The most distinctive residue of this site is a glycine. It lies in a strand of the target whose backbone can pair with a strand from a binder, and with no side chain of its own it leaves room for a neighbour's. The target is an acyltransferase from Flavobacteriales, and the sequence below may be only one domain of it. The binder is a minibinder of 94 residues. Both the structures and the outcomes described here were computed, not measured, so whether any of these designs really binds is unknown.

Target sequence: MFPQNIILGDYVYLGPGGMINAMGGVEICTGTIIGPNFLILSANHNFNSKKLVPYDETHILKKVTIGVGCWIGANVILTPGTTIGKGVIIGAGAVVSGIIPDYSIVVGNPAKIIKQRDKEQFDLLISQEAYYLKSKNGGIIKPNFDGI

Starting design: DAEEFARSIGSVLRVLFDQKFDTGEGQGVDITPGTSDGPAARRFQAEMDALSERLAAAKDRAEGRRILDEQLAAVRRFAEETGFSYYTVRIRRV

That glycine is G18 of the target. G17, M19, I20 and N21 are strand residues beside it, and nearby lie the nonpolar side chains of I6, L8, L14 and F38, the aromatic ring of Y13, and a helix carrying L133 and K136. The starting design met this surface mainly with two elements. Its first helix placed S8, S11, V12 and V15 against the target's I6, L8 and L14. Its second strand paired backbone to backbone, V89 with I20 and I91 with G17 and G18. The third helix added contacts to F145. Each design below changed the best one so far, called the parent.

The first design carried S8A+D22M+E25D, the first two changes in helix 1 and the third in the loop after it. Predicted affinity was about the same, and the parent was kept. S8 had touched N5 and I6, with a side-chain hydrogen bond to the backbone of I6; A8 kept only the contact with I6. D22 had hydrogen-bonded to N137, whereas M22 lay against Y11, L133 and N137. D25 kept the hydrogen bond of E25 to Y13. The new nonpolar contacts of M22 may have offset the polar ones lost.

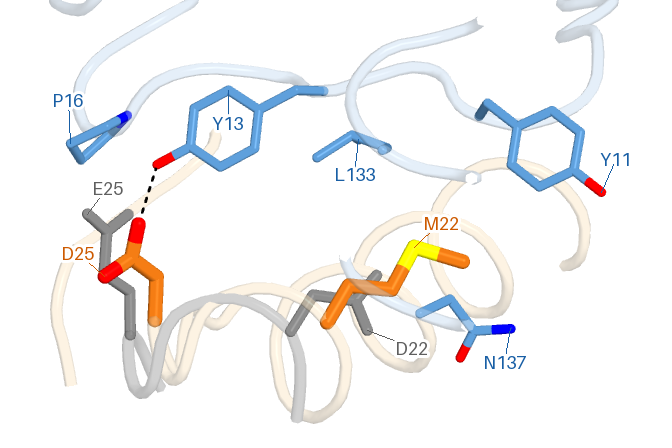
Close-up of D22M and E25D, with the old side chains in gray, the new ones in orange and the target's residues, among them Y13, L133 and N137, in blue. Dashes in these pictures mark polar contacts in a single prediction; some don't hold up in repeat predictions, and the text doesn't count them.

S11R+Y87L came next, one change in helix 1 and one in the loop before strand 2. Again there was no clear shift in predicted affinity, and the parent stayed. S11 had rested on L8; R11 instead hydrogen-bonded to the backbone of I6. L87 kept the backbone pairing of Y87 with A22, touched I6 and A22, and added a hydrogen bond from its own backbone to Q4. The contacts do not explain why these additions brought no gain.

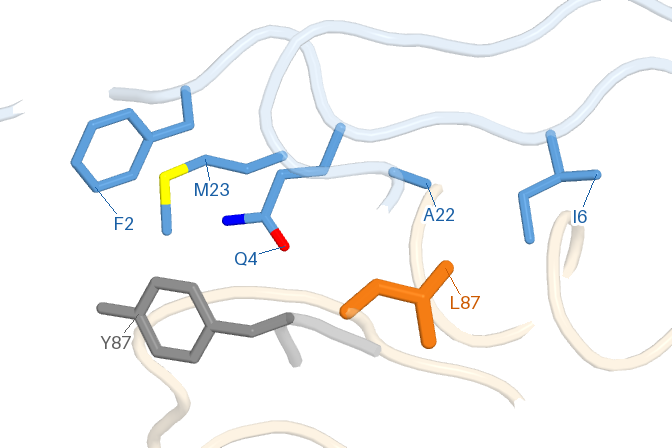
Close-up of Y87L beside the target's Q4, I6 and A22.

The following design combined F5L+V12A, both in helix 1. It was predicted to bind more weakly than the parent, which was retained. F5 had no steady contact with the target, and L5 only grazed Q4. The binder's V12 had lain against I6, while A12 merely brushed L8. Alanine's smaller side chain probably covered too little of this nonpolar patch, and a new hydrogen bond from R93 to N37 did not make up for it.

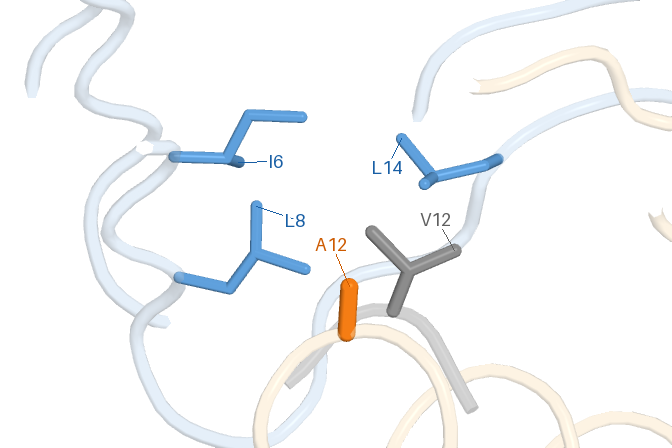
Close-up of V12A near the target's I6, L8 and L14.

In the next design, L72D+Y87W+V89H touched helix 3, the loop and strand 2. Predicted affinity was much lower, so the parent was unchanged. L72 had rested on F145, Y87 had paired through its backbone with A22, and V89 had touched I6 and paired with I20. The model did not settle the variant's position with confidence, so its new contacts cannot be read. A charged aspartate probably suited F145 poorly, but the loss cannot be divided among the three changes.

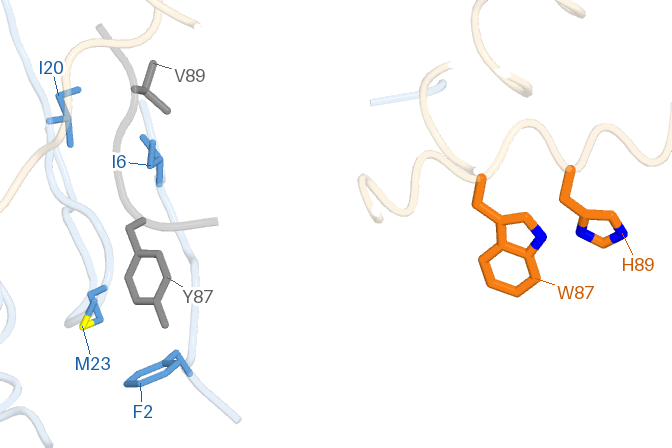
Close-up of Y87W and V89H, with the variant laid onto the earlier design's pose, near the target's I6, I20 and M23.

F84P+Y86N+T88M altered the end of that loop and the start of strand 2. This design was predicted to bind more tightly and became the parent. F84 had lightly touched M1, F2 and P3; P84 lightly touched Q4. Y86 had rested on Q4, whereas N86 lay against M23. T88 had met M19, and M88 met both M19 and N21. The longer, nonpolar methionine probably suited M19 better than threonine, though three changes arrived together.

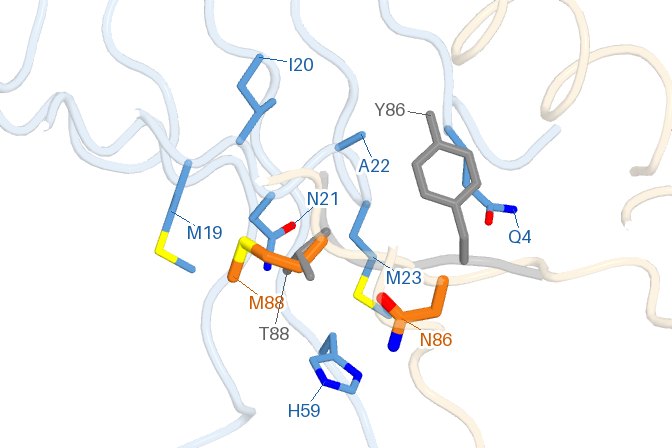
Close-up of T88M and Y86N near the target's M19, N21 and M23.

To this parent the next design added S8D+I91M, in helix 1 and strand 2. Predicted affinity was higher again, and both changes were carried forward. D8 made the same contacts as S8, including the side-chain hydrogen bond to the backbone of I6. M91 kept the backbone pairing with G17 and G18 and the contacts with L14 and G18, and also reached I20 and F38. That wider nonpolar contact is a likely source of the gain, although E4 and N86 also formed new hydrogen bonds, to N5 and N21.

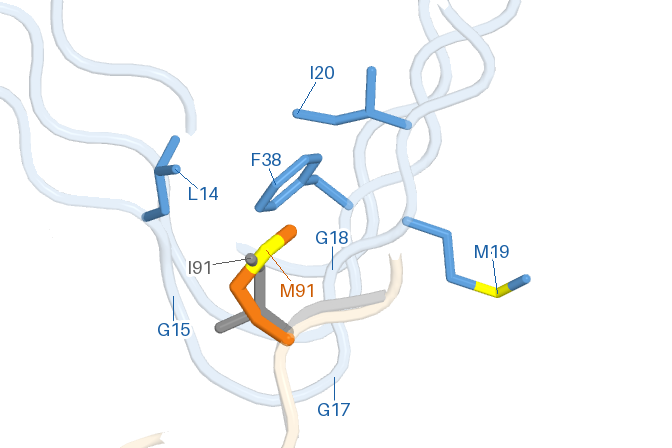
Close-up of I91M among the target's L14, G18, I20 and F38.

D8S+Y87L+M91I then returned two positions to their starting residues and placed leucine at 87 once more. The design was predicted to bind far more weakly, and the parent stood. D8 had held N5 and I6, Y87 had only grazed I20, N21 and A22, and M91 had spanned L14, G18, I20 and F38. No reliable placement was obtained for the new side chains. Isoleucine's shorter reach may have mattered, but the contacts do not account for so large a fall.

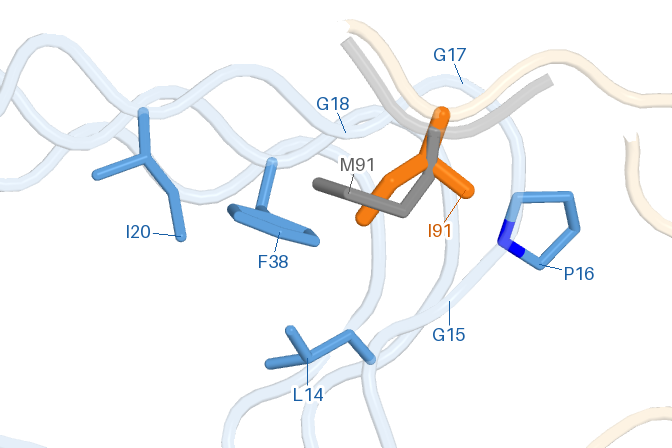
Close-up of M91I among the target's L14, G18, I20 and F38.

The next design introduced three tyrosines, E25Y+V89Y+R93Y. Its predicted affinity was much lower, and the parent was kept. E25 had hydrogen-bonded to Y13 and rested on it, V89 had paired through its backbone with I20, and R93 had lain against P16. The variant's pose was too uncertain to show what replaced these contacts. Tyrosine's bulk may have been hard to fit in the strand, but no single change can be blamed.

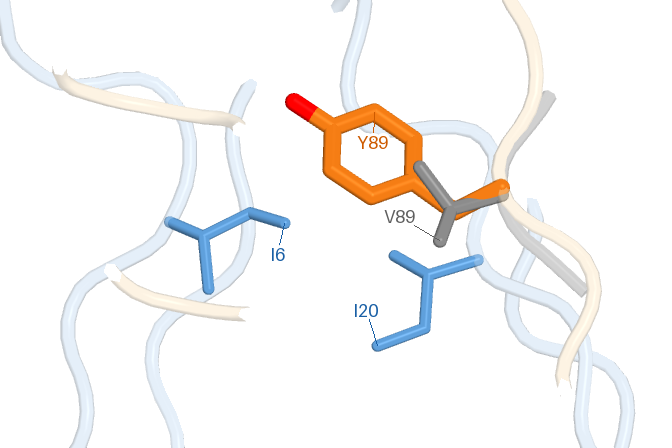
Close-up of V89Y near the target's I6 and I20.

D8S+G26A+Y87L followed, leaving M91 in place. This design was predicted to bind more tightly and became the new parent. S8 kept every contact of D8, and A26, like G26, had no steady contact. L87 moved from grazing the target to resting on Q4, N5, I6 and A22, with backbone hydrogen bonds to Q4 and A22. Leucine probably matched nonpolar I6 better than tyrosine did, though the other two changes came with it.

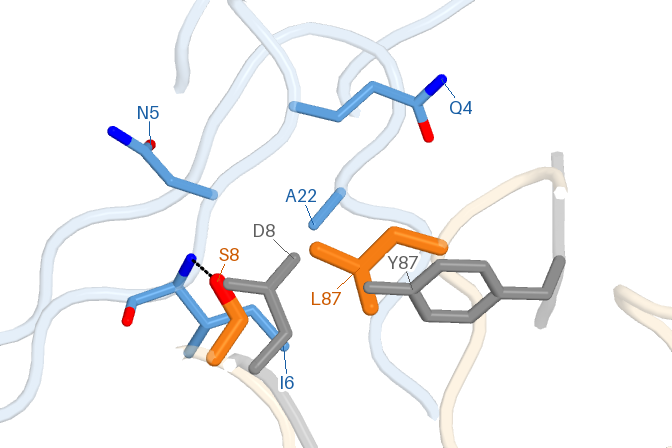
Close-up of Y87L and D8S near the target's Q4, N5, I6 and A22.

With L87Y+R93P, the loop residue went back to tyrosine and the end of strand 2 took a proline. Predicted affinity was lower, and the parent remained. Y87 again only skimmed I20, N21 and A22, giving up the contacts of L87 with Q4, N5 and I6, while P93 still lay against P16. The contacts lost at 87 are the likelier reason, but R93P cannot be cleared.

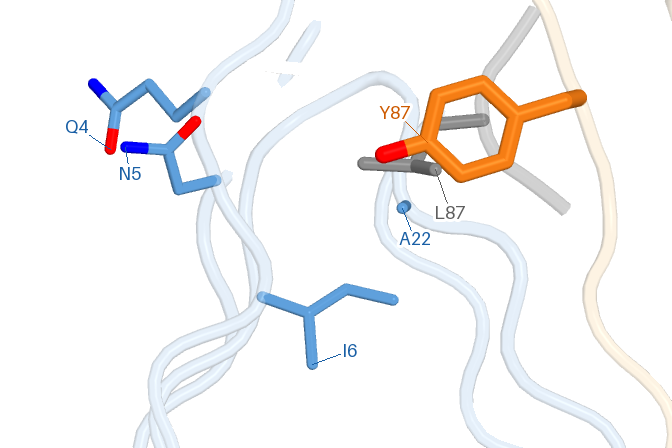
Close-up of L87Y near the target's Q4, N5, I6 and A22.

D22Y+V89R paired a change in helix 1 with one in strand 2. The design was predicted to bind much more weakly, leaving the parent as it was. D22 had lightly touched the stretch from K136 to G139 as well as L133, and V89 had paired through its backbone with I20. The model was unsure where the variant sat, so neither new contact can be trusted. Arginine's charge and length may have suited the strand position badly.

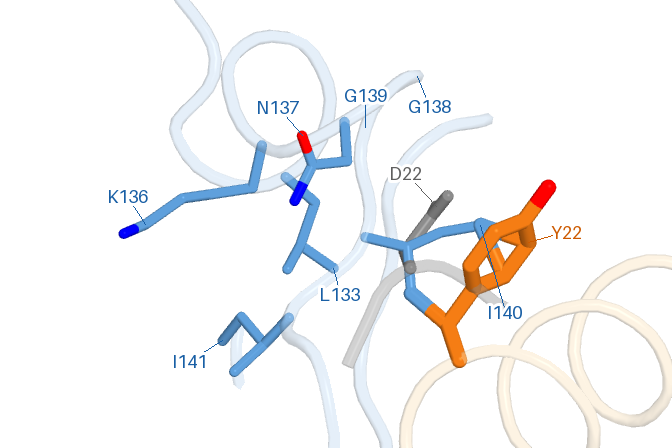
Close-up of D22Y near the target's L133, K136, N137 and G139.

V15T+S85T+M91I spanned helix 1, the loop and strand 2. Predicted affinity fell, though not drastically, and the parent was kept. T15 held the same three target residues as V15, namely L8, V12 and L14, and T85 gained a backbone hydrogen bond to Q4. I91 kept its pairing with G17 and G18 but lost I20 and F38. The shorter side chain at 91 is a plausible cause, yet contacts from S11 and the binder's V12 to L8 were lost too.

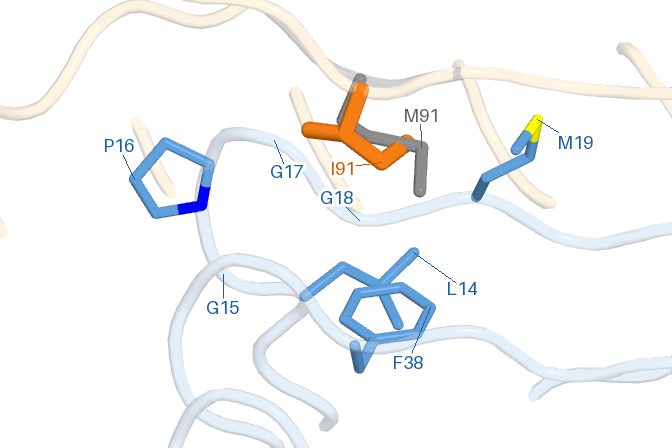
Close-up of M91I near the target's L14, G18 and F38.

Another design joined E4Y+V15N+L87S. It was predicted to bind far more weakly than the parent, which was retained. Y4 exchanged F2 and N5 for P3. N15 still touched L8 and hydrogen-bonded to the backbone of the target's V12, but lost L14. S87 only skimmed I20 and N21, where L87 had covered Q4, N5, I6 and A22. Small, polar serine probably offered little to I6, and polar N15 may have added to the loss.

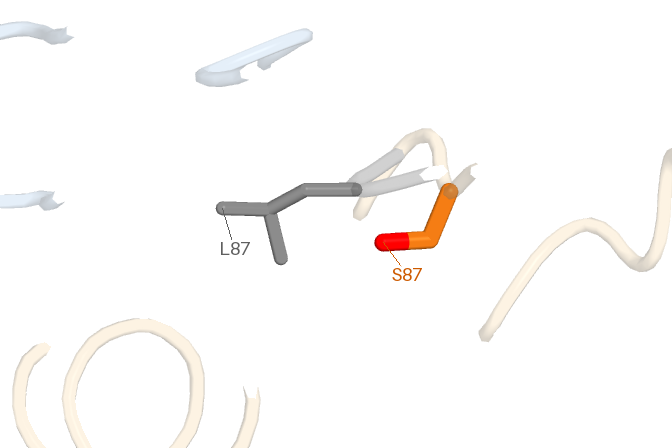
Close-up of L87S, with the old binder laid onto the new pose and no target residue close enough to be drawn.

E4R+S11F+R92D changed two positions in helix 1 and one in strand 2. Predicted affinity was much lower, and the parent did not change. E4 had touched F2 and N5, S11 had rested on L8, and R92 had barely met G17. The new side chains could not be placed reliably. S11R had earlier made little difference, so size alone at 11 is a poor explanation, and the old contacts do not supply a better one.

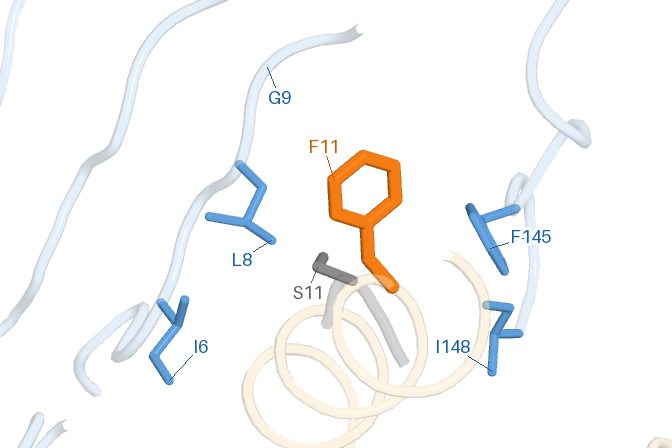
Close-up of S11F near the target's I6, L8 and F145.

Three changes in helix 1 made up the next design, V15A+F21H+T23A. It was predicted to bind more weakly, and the parent was kept. V15 had rested on L8, V12 and L14; A15 only brushed L8 and V12. H21 lost the faint contact of F21 with G139, and A23 lightly touched L133, as T23 had, and K136. Alanine's smaller nonpolar surface at 15 is the likeliest reason, though it was not tested alone.

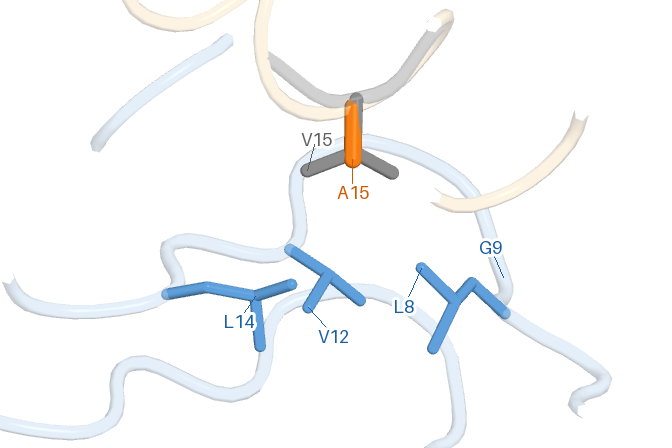
Close-up of V15A near the target's L8, V12 and L14.

D1E+V12S+R61Y came next, at the start of the chain, in helix 1 and in helix 3. The design was predicted to bind far more weakly, so the parent held. D1 had barely touched F2, the binder's V12 had lain against I6 and L8, and R61 had hydrogen-bonded to N137. The variant had no dependable pose. Polar serine was probably a poor partner for I6 and L8, and the loss of arginine at 61 may also have counted.

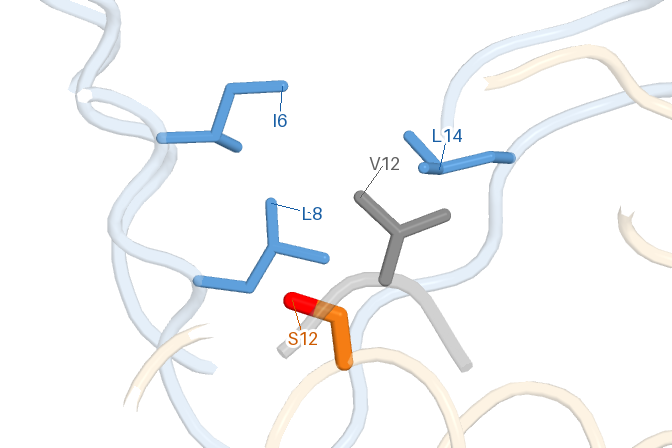
Close-up of V12S near the target's I6, L8 and L14.

T23E+N86K+R90Q changed helix 1, the loop and strand 2. Predicted affinity was much lower, and the parent was again retained. T23 had lightly touched L133, N86 had rested on M23, and R90 had lain against M19. The computed position of the variant was not trustworthy. With the positive K136 nearby, a glutamate at 23 might have been expected to fit, so the contacts leave this result unexplained.

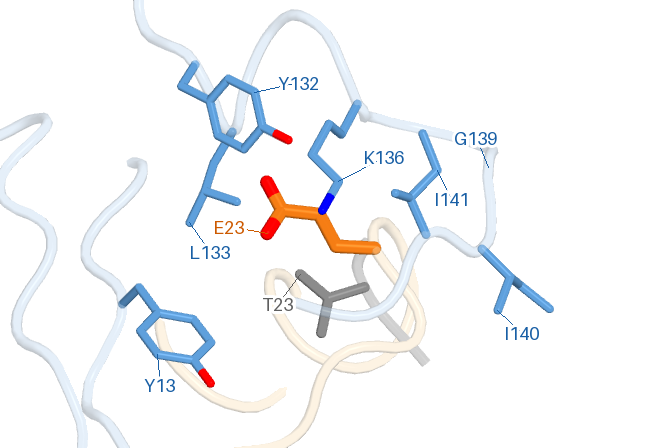
Close-up of T23E, with the variant laid onto the earlier design's pose, near the target's L133, K136 and G139.

The overall best was therefore the design that brought in D8S+G26A+Y87L. It is predicted to bind far more tightly than the starting design, from which it differs by G26A+F84P+Y86N+Y87L+T88M+I91M, with residue 8 back to serine.

Best design: DAEEFARSIGSVLRVLFDQKFDTGEAQGVDITPGTSDGPAARRFQAEMDALSERLAAAKDRAEGRRILDEQLAAVRRFAEETGPSNLMVRMRRV

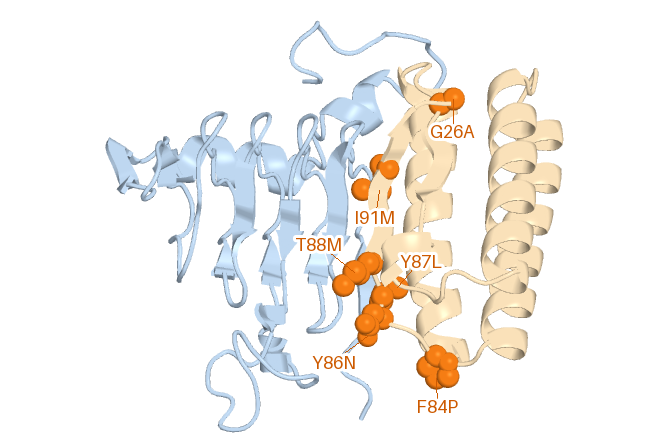
The whole complex, with the target in pale blue, the binder in pale orange and the side chains that differ from the start as orange spheres.

The predictions favor a binder that pairs its second strand with the target's G17, G18 and I20 and covers the surrounding nonpolar surface with side chains of the right size. Position 91 appears to want methionine, which reaches I20 and F38; both designs that restored isoleucine were predicted to be weaker. Position 87 seems to want leucine against I6 and A22, since tyrosine and serine each came with a loss, although leucine brought no gain when first tried. Methionine at 88, against M19, belonged to a favorable set but was never tested alone.

In the first helix, positions 12 and 15 are best kept as valine, facing I6, L8 and L14: alanine at either, serine at 12, and threonine or asparagine at 15 all appeared in weaker designs. Position 8 is more forgiving, as serine and aspartate made the same contacts with N5 and I6. At 25 an acid that can hydrogen-bond to Y13 is favored, and aspartate served about as well as glutamate. What to avoid most is a change at V89, where histidine, tyrosine and arginine each accompanied a large predicted loss. All of these came in combinations, so the advice at any one position remains an inference.